The target is ferrous iron transport protein A from a Cloacimonadota bacterium.

Target sequence: MRNKPLNKGHQHNDNQHHHGQKTIHDLRNGESSEIKDILGGRQFINKAESLGIRKGVKITKVSSQMMHGPVTIKVGQTQIALGHRMANKIIVK

Starting minibinder: QKLFEIPEREIGKIGEDFLLVLPKKKKNGKVVRYAFIAKKDEKNKLIRVYQYLWDEKKKRFVFVKEKIVKSEDEMIDYIIKELKKLQ

Predicted structure:
Amino acid sequence: MRNKPLNKGHQHNDNQHHHGQKTIHDLRNGESSEIKDILGGRQFINKAESLGIRKGVKITKVSSQMMHGPVTIKVGQTQIALGHRMANKIIVK
Amino acid sequence: QKLFEIPEREIGKIGEDFLLVLPKKKKNGKVVRYAFIAKKDEKNKLIRVYQYLWDEKKKRFVFVKEKIVKSEDEMIDYIIKELKKLQ
Repeated sequence: MRNKPLNKGHQHNDNQHHHGQKTIHDLRNGESSEIKDILGGRQFINKAESLGIRKGVKITKVSSQMMHGPVTIKVGQTQIALGHRMANKIIVK
Repeated sequence: QKLFEIPEREIGKIGEDFLLVLPKKKKNGKVVRYAFIAKKDEKNKLIRVYQYLWDEKKKRFVFVKEKIVKSEDEMIDYIIKELKKLQ
């Protein structure tokens, strides 16, 4: 079968397909939301889930710098600060 | 350039690609707390993972070791493996 035009797929969709989607960057400090999706490869998603970052989980943005610095969130009792690239992978409602 | 000691209030400001700061736990009467900082080196296609242990007397995260990995998946695998040792 030769009809396999993947979507011109880039293996790292987090760089091309997060436009227009709300990420943890877009939360205000103190704002809570629910994780809608986690972008990235299968292994990244599984690892994020092992840390408690999974679809349907409530998170709270603790802080971020005024610029594009790290985003600190709280998931349960764990505080996680995610750099710009990884924060772009966490889609919220 | 890695930092040997990081005050608590600064640990969240230095992460670029990944930072994990765990809550304090008591283990055998001691306060135990870990942090991981990862920095991606795009030019060399490497990720440097810096591991820290909380020093309760100094109120600082003190550098433990560096691990160099080649992918985000490897980075997360390494961090999870280190966390399992600390349970």

Every structure and outcome here is a model's prediction, and none has been checked by experiment.

## Positions 21 and 73

We begin with V21I+D73E, in the binder's second strand and second helix. The starting design, our template, has no reliable placement on the target, so neither old residue has known contacts. The ranking is about the same. These conservative edits leave the placement unresolved, and we keep the template.

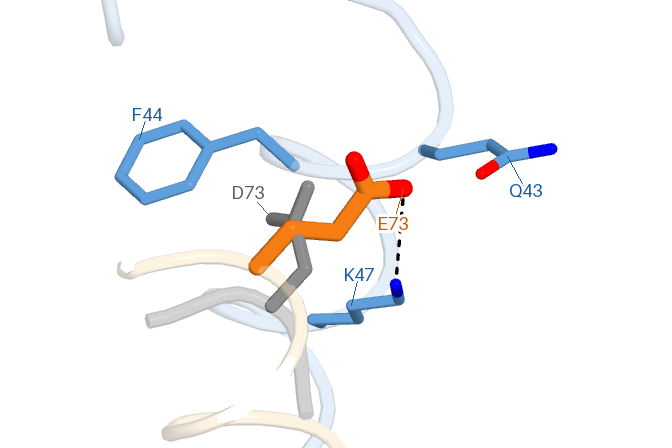
D73E near target Gln43, Phe44 and Lys47, with the old side chain gray, the new one orange and target residues blue. Only one of the repeated predictions is pictured each time, with dashes for its possible hydrogen bonds; the description keeps to bonds found in a majority of the models.

## Positions 12 and 18

G12L+F18L replaces a glycine in the binder's first helix and an aromatic in its second strand, neither with assignable contacts. This variant ranks lower. It also lacks a dependable pose, so contacts cannot tell us why.

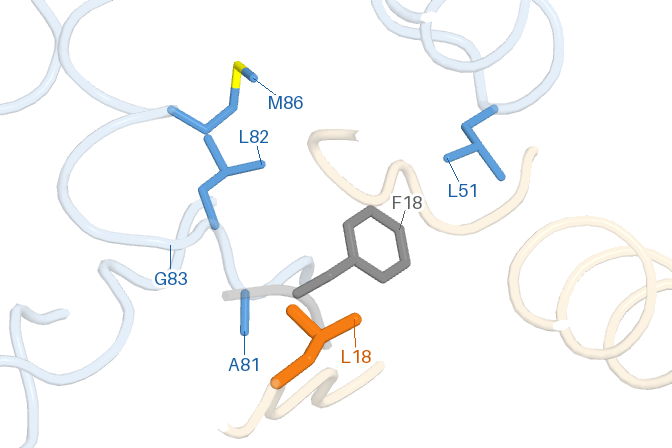
F18L beside target Leu51, Ala81, Leu82, Gly83 and Met86.

## Positions 16 and 20

Next comes E16T+L20F, at a loop glutamate and a strand leucine whose partners are likewise unknown. We get a poorer predicted binder. The docking remains uncertain, and we cannot pin the loss on either edit.

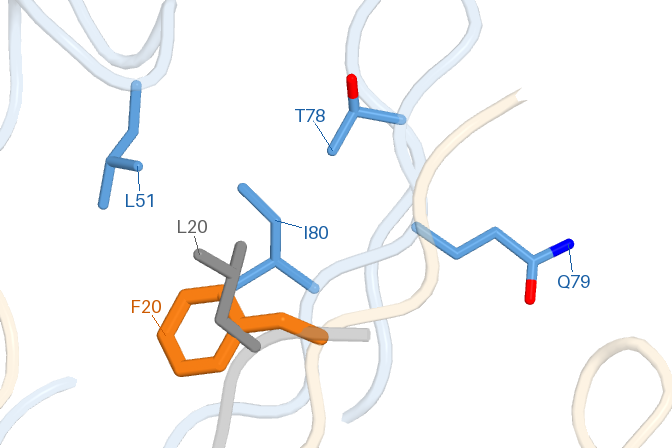
L20F with target Leu51, Thr78, Gln79 and Ile80.

## Position 73

D73L trades the helix aspartate, still without defined contacts, for a hydrophobic side chain. The ranking hardly moves. Leucine alone does not settle the binder onto the target, and the template stays.

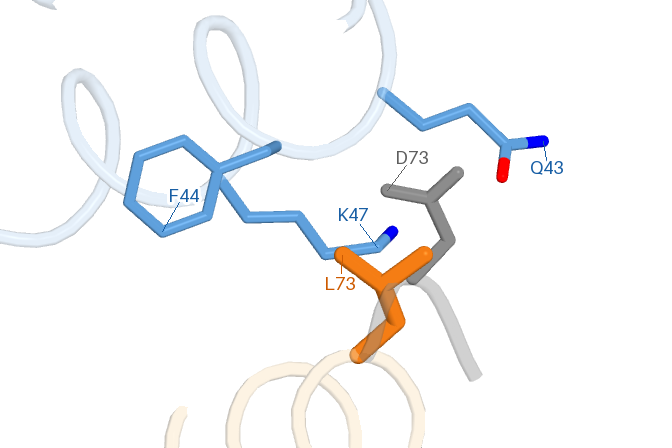
D73L near target Gln43, Phe44 and Lys47.

## Positions 20 and 22

L20I+L22T changes two leucines with no established partners, one in the second strand and one in the following loop. The modelled interface improves, and this becomes the template.

Now we have a pose. Binder Ile20 rests against target Thr78 and Ile80, while binder Thr22 only grazes Thr78. Isoleucine's branched side chain favors strand geometry, which may help, but the edits share the credit.

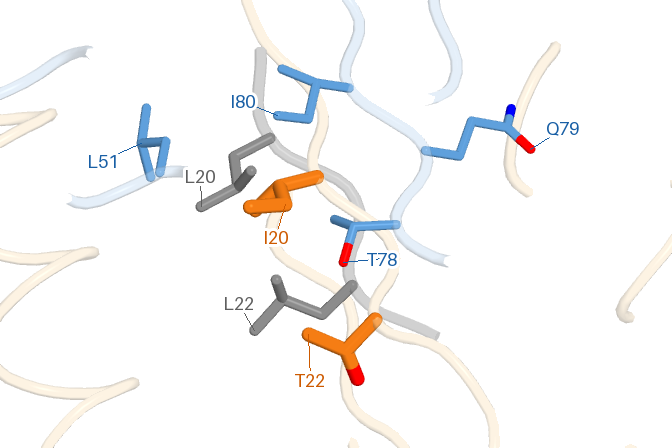
L20I+L22T beside target Leu51, Thr78, Gln79 and Ile80.

## Positions 72 and 76

E72L+I76R alters the binder's second helix. Glu72 has no consistent partner, while Ile76 lies against target Lys47 and Met86. The variant ranks far lower.

The pose is no longer reliable. Plausibly, arginine brings a positive charge into a nonpolar contact beside a target lysine, although E72L may contribute too.

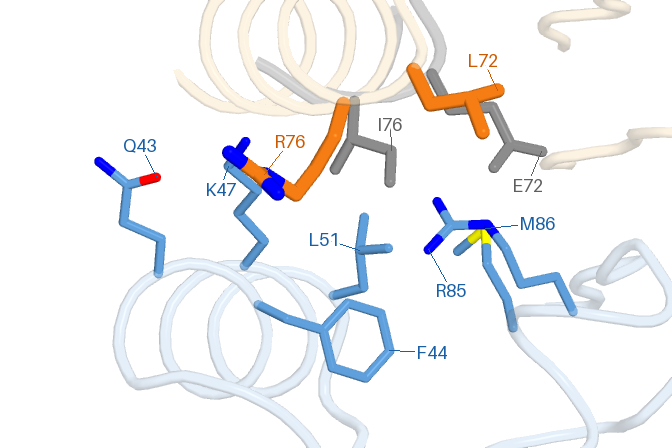
I76R+E72L laid onto the earlier design's pose, with target Gln43, Phe44, Lys47, Leu51, Arg85 and Met86.

## Position 83

Consider L83I, further along that helix, where the leucine makes no lasting contact with the target. The result is a much poorer predicted binder.

The placement becomes uncertain, and no lost contact at this position explains it. Isoleucine suits helices less well than leucine and might disturb the binder's own packing.

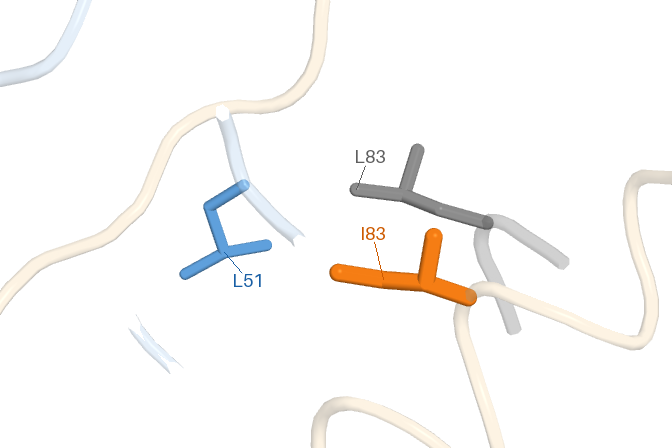
L83I shown with target Leu51.

## Position 19

Now take L19R, in the second strand. Binder Leu19 packs against target Ala81, and their backbones are hydrogen-bonded. The modelled interface improves greatly, and we carry this edit forward.

Arg19 keeps both interactions and adds a hydrogen bond to target Thr72. Here a single edit earns the credit. Arginine probably fits because its long stem can cover the alanine while its tip reaches polar groups.

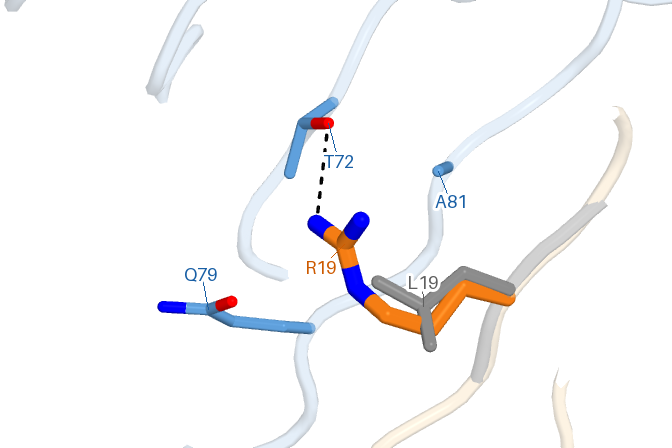
L19R with target Thr72, Gln79 and Ala81.

## Positions 17 and 73

D17V+D73L removes two binder aspartates. Asp17, in the strand, brushes target Pro70, Ala81, Leu82 and Gly83. Asp73, in the helix, makes a salt bridge and a backbone-mediated hydrogen bond with target Lys47. The variant ranks higher and becomes the template.

Val17 makes a backbone hydrogen bond with target Gly83, and Leu73 settles against Gln43, Phe44 and Lys47. Binder Phe18 gains target Leu51 and binder Ile76 gains Phe44, though Arg19 loses its bond to Thr72. Longer strand pairing and more nonpolar packing seem to outweigh the losses. D73L did little earlier, but that template had no settled pose, so we cannot separate the edits here.

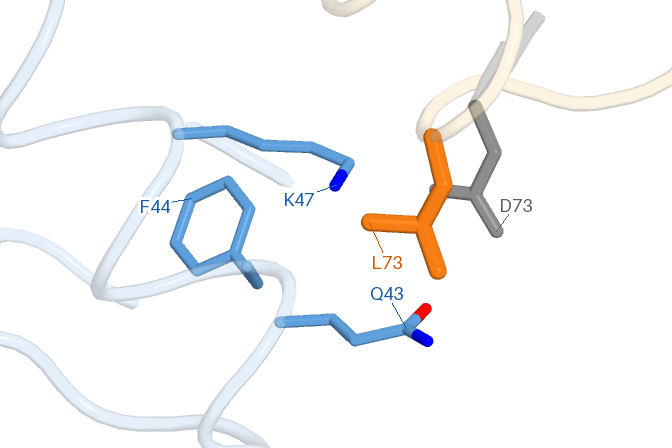
D73L against target Gln43, Phe44 and Lys47.

## Positions 19 and 64

In R19M+V64E, the binder's arginine starts with its packing and backbone bond to target Ala81, while Val64, in the sixth strand, has no regular target partner. The modelled interface deteriorates sharply.

Met19 preserves the Ala81 interactions, and Glu64 remains unengaged. Binder Glu16 shifts from target Pro70 to Arg85, and binder Ile76 loses Met86. Losing arginine's polar tip may matter, but glutamate could also unsettle the binder's sheet.

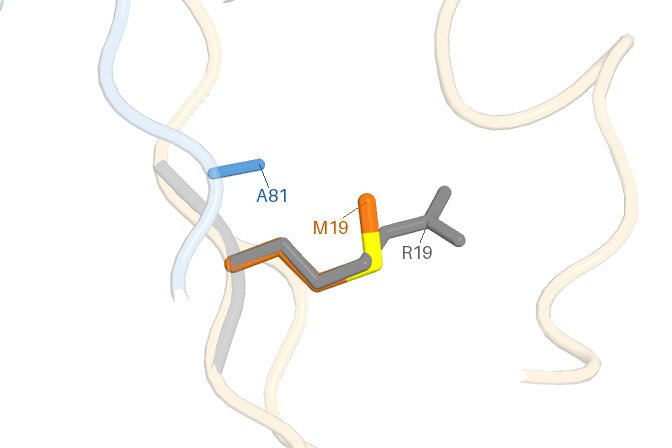
R19M beside target Ala81.

## Positions 21 and 26

What about V21I+K26Q? Binder Val21 pairs through its backbone with target Gln79, and Lys26, in the third strand, has no persistent contact. The ranking is essentially unchanged, so the template stands.

Ile21 keeps the pairing and Gln26 finds no partner. A backbone bond can presumably be served by either of these strand-friendly side chains at 21.

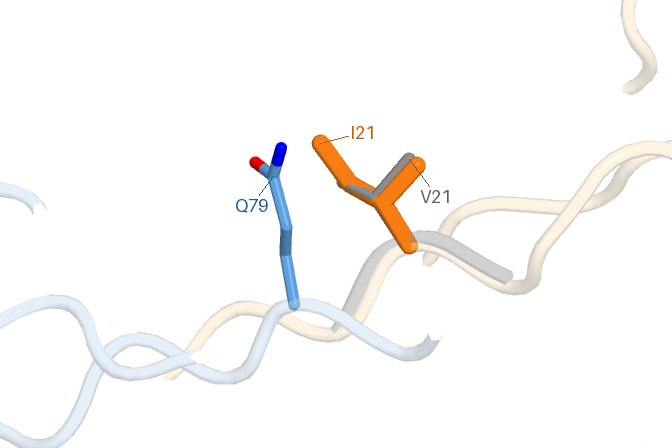
V21I next to target Gln79.

## Positions 16 and 21

E16L+V21I combines that strand edit with one at binder Glu16, which leans on target Pro70. This is about as good a predicted binder as the template, which we retain.

Leu16 still meets Pro70, and Ile21 still pairs with Gln79. The loop contact apparently does not need a negative charge.

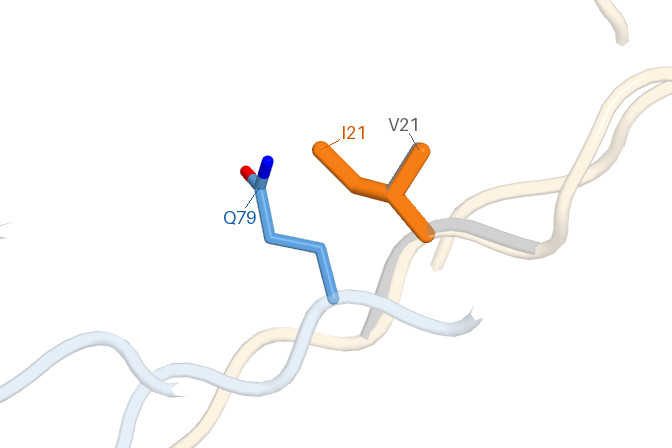
V21I from this variant, with target Gln79.

## Positions 16 and 19

E16I+R19F changes the binder residues that sit against target Pro70 and Ala81, respectively. It ranks much lower.

Ile16 scarcely reaches Pro70. Phe19 keeps the Ala81 interactions and packs against target Thr72, but its ring cannot donate arginine's hydrogen bonds. Leucine, methionine and phenylalanine at 19 all appear in poorer designs, suggesting a preference for a long, polar side chain, although E16I may share this loss.

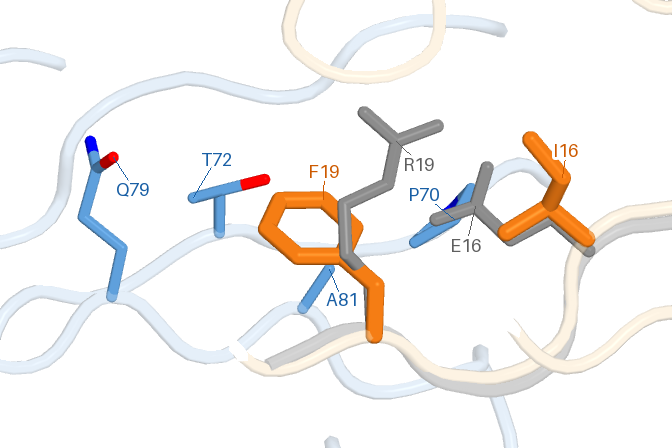
R19F+E16I with target Pro70, Thr72, Gln79 and Ala81.

## Positions 18 and 20

With F18S+I20L we edit neighbors on one face of the strand. Binder Phe18 contacts target Leu51, Ile80, Leu82 and Met86, while binder Ile20 contacts Thr78 and Ile80. The modelled interface deteriorates badly.

No dependable pose remains. Serine is probably too small and polar to fill the phenylalanine's hydrophobic site. Position 20 also reverts to its starting leucine, so both edits are suspects.

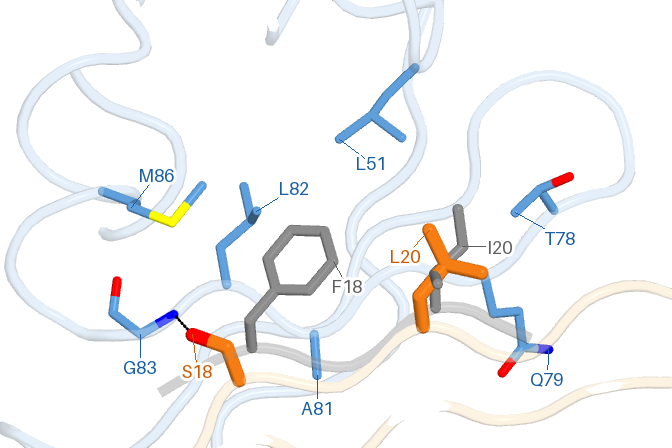
F18S+I20L with target Leu51, Thr78, Gln79, Ala81, Leu82, Gly83 and Met86.

## Positions 23 and 77

In P23H+D77I, the binder's loop proline initially rests on target Gln77 and Thr78, and its helix aspartate packs and forms a salt bridge with target Lys47. This is a far poorer predicted binder.

His23 keeps only Gln77, although binder Thr22 now packs and hydrogen-bonds with Thr78. Ile77 touches Lys47 but cannot pair with its charge. The missing salt bridge, a looser loop, or both could be responsible.

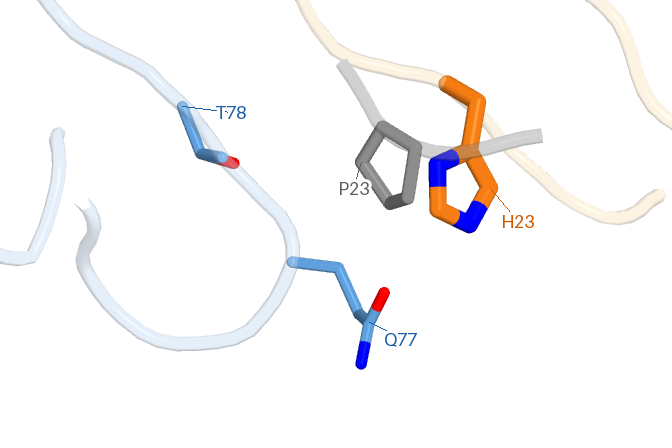
P23H beside target Gln77 and Thr78.

## Positions 18 and 21

F18M+V21Q revisits binder Phe18, lodged among target Leu51, Ile80, Leu82 and Met86, and Val21, backbone-paired with Gln79. The ranking falls steeply.

Met18 retains only Leu51 and Met86, while Gln21 keeps the pairing. Binder Ile20 moves from target Thr78 to Leu51, and binder Glu16 and Ile76 lose Pro70 and Met86, respectively. A flexible chain seems to fill this site less well than a broad ring, though glutamine may also weaken the strand.

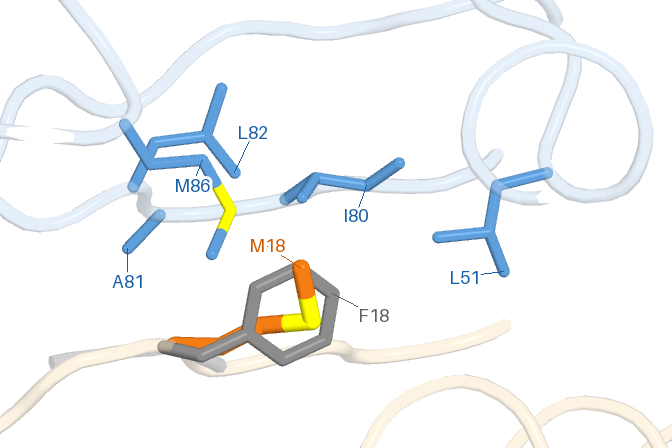
F18M among target Leu51, Ile80, Ala81, Leu82 and Met86.

## Positions 72 and 77

E72Q+D77Y removes two negative charges from the binder's helix. In this template Glu72 lies against target Met86, and Asp77 has its packing and salt bridge with Lys47. The modelled interface deteriorates markedly.

Gln72 and Tyr77 touch the same partners, but the salt bridge disappears and binder Leu73 loses Lys47. Both replacements of Asp77 accompany large losses, which points to its charge, though neither comes alone.

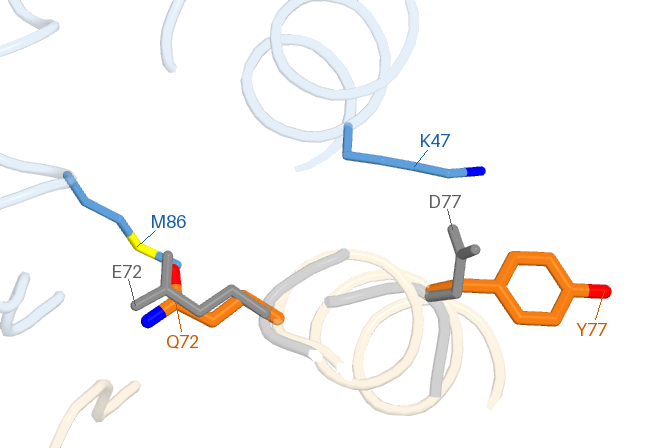
D77Y+E72Q with target Lys47 and Met86.

## Positions 40 and 76

K40E+I76L changes binder Lys40, in the fourth strand and without a stable target contact, and Ile76, which sits against target Phe44, Lys47 and Met86. The variant ranks higher, and we adopt both edits.

Leu76 keeps the same partners, Glu40 has none, and binder Arg19 regains its hydrogen bond to target Thr72. Leucine may suit the helix better, and the charge reversal may complement this basic target, but the contacts do not distinguish these explanations.

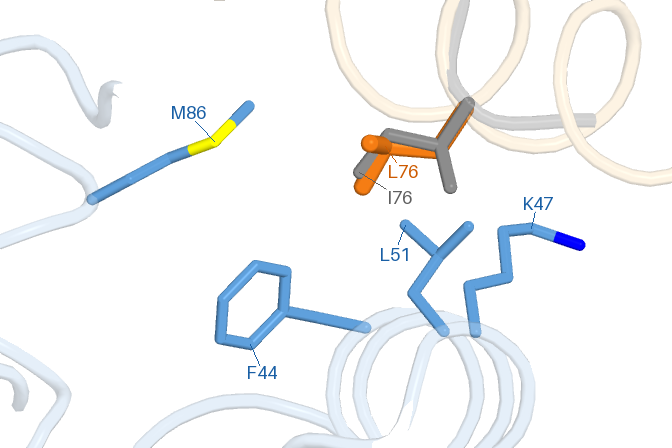
I76L with target Phe44, Lys47, Leu51 and Met86.

## What this target wants

That last template is the best design overall. It carries D17V+L19R+L20I+L22T+K40E+D73L+I76L, ranks far above the start and has a confidently predicted interface.

Final sequence: QKLFEIPEREIGKIGEVFRIVTPKKKKNGKVVRYAFIAKEDEKNKLIRVYQYLWDEKKKRFVFVKEKIVKSELEMLDYIIKELKKLQ

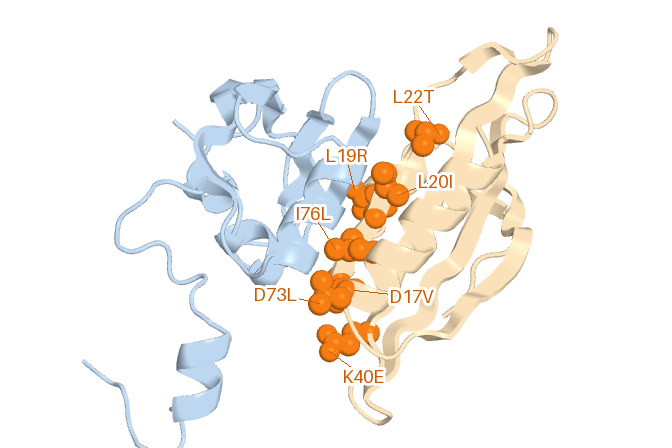
The whole final complex, with the target pale blue, the binder pale orange and side chains that differ from the start as orange spheres.

The predictions favor a binder strand that pairs with the target's backbone, joining binder Val17, Arg19 and Val21 to target Gly83, Ala81 and Gln79. Position 18 favors a large aromatic against target Leu51, Ile80, Leu82 and Met86, and position 20 a branched hydrophobe against Thr78 and Ile80. Valine or isoleucine serves at 21, with Pro23 resting on target Gln77 and Thr78. The clearest single gain is arginine at 19, which ends up hydrogen-bonding to target Thr72 and Gln79.

Alongside the strand, they favor a helix with a hydrophobic face: binder Leu73 and Leu76 cover target Phe44 and Lys47, and binder Ile80 meets Lys47, Ser50 and Leu51. Acidic residues flank this face, with binder Asp77 bridging to target Lys47 and binder Glu72 to Arg85.

The models argue against shrinking binder Phe18, making position 19 nonpolar, putting a positive charge at 76 or removing the acid at 77, though these warnings rest largely on paired edits. They also disfavor isoleucine at binder position 83, a reminder that a residue can matter without steadily touching the target.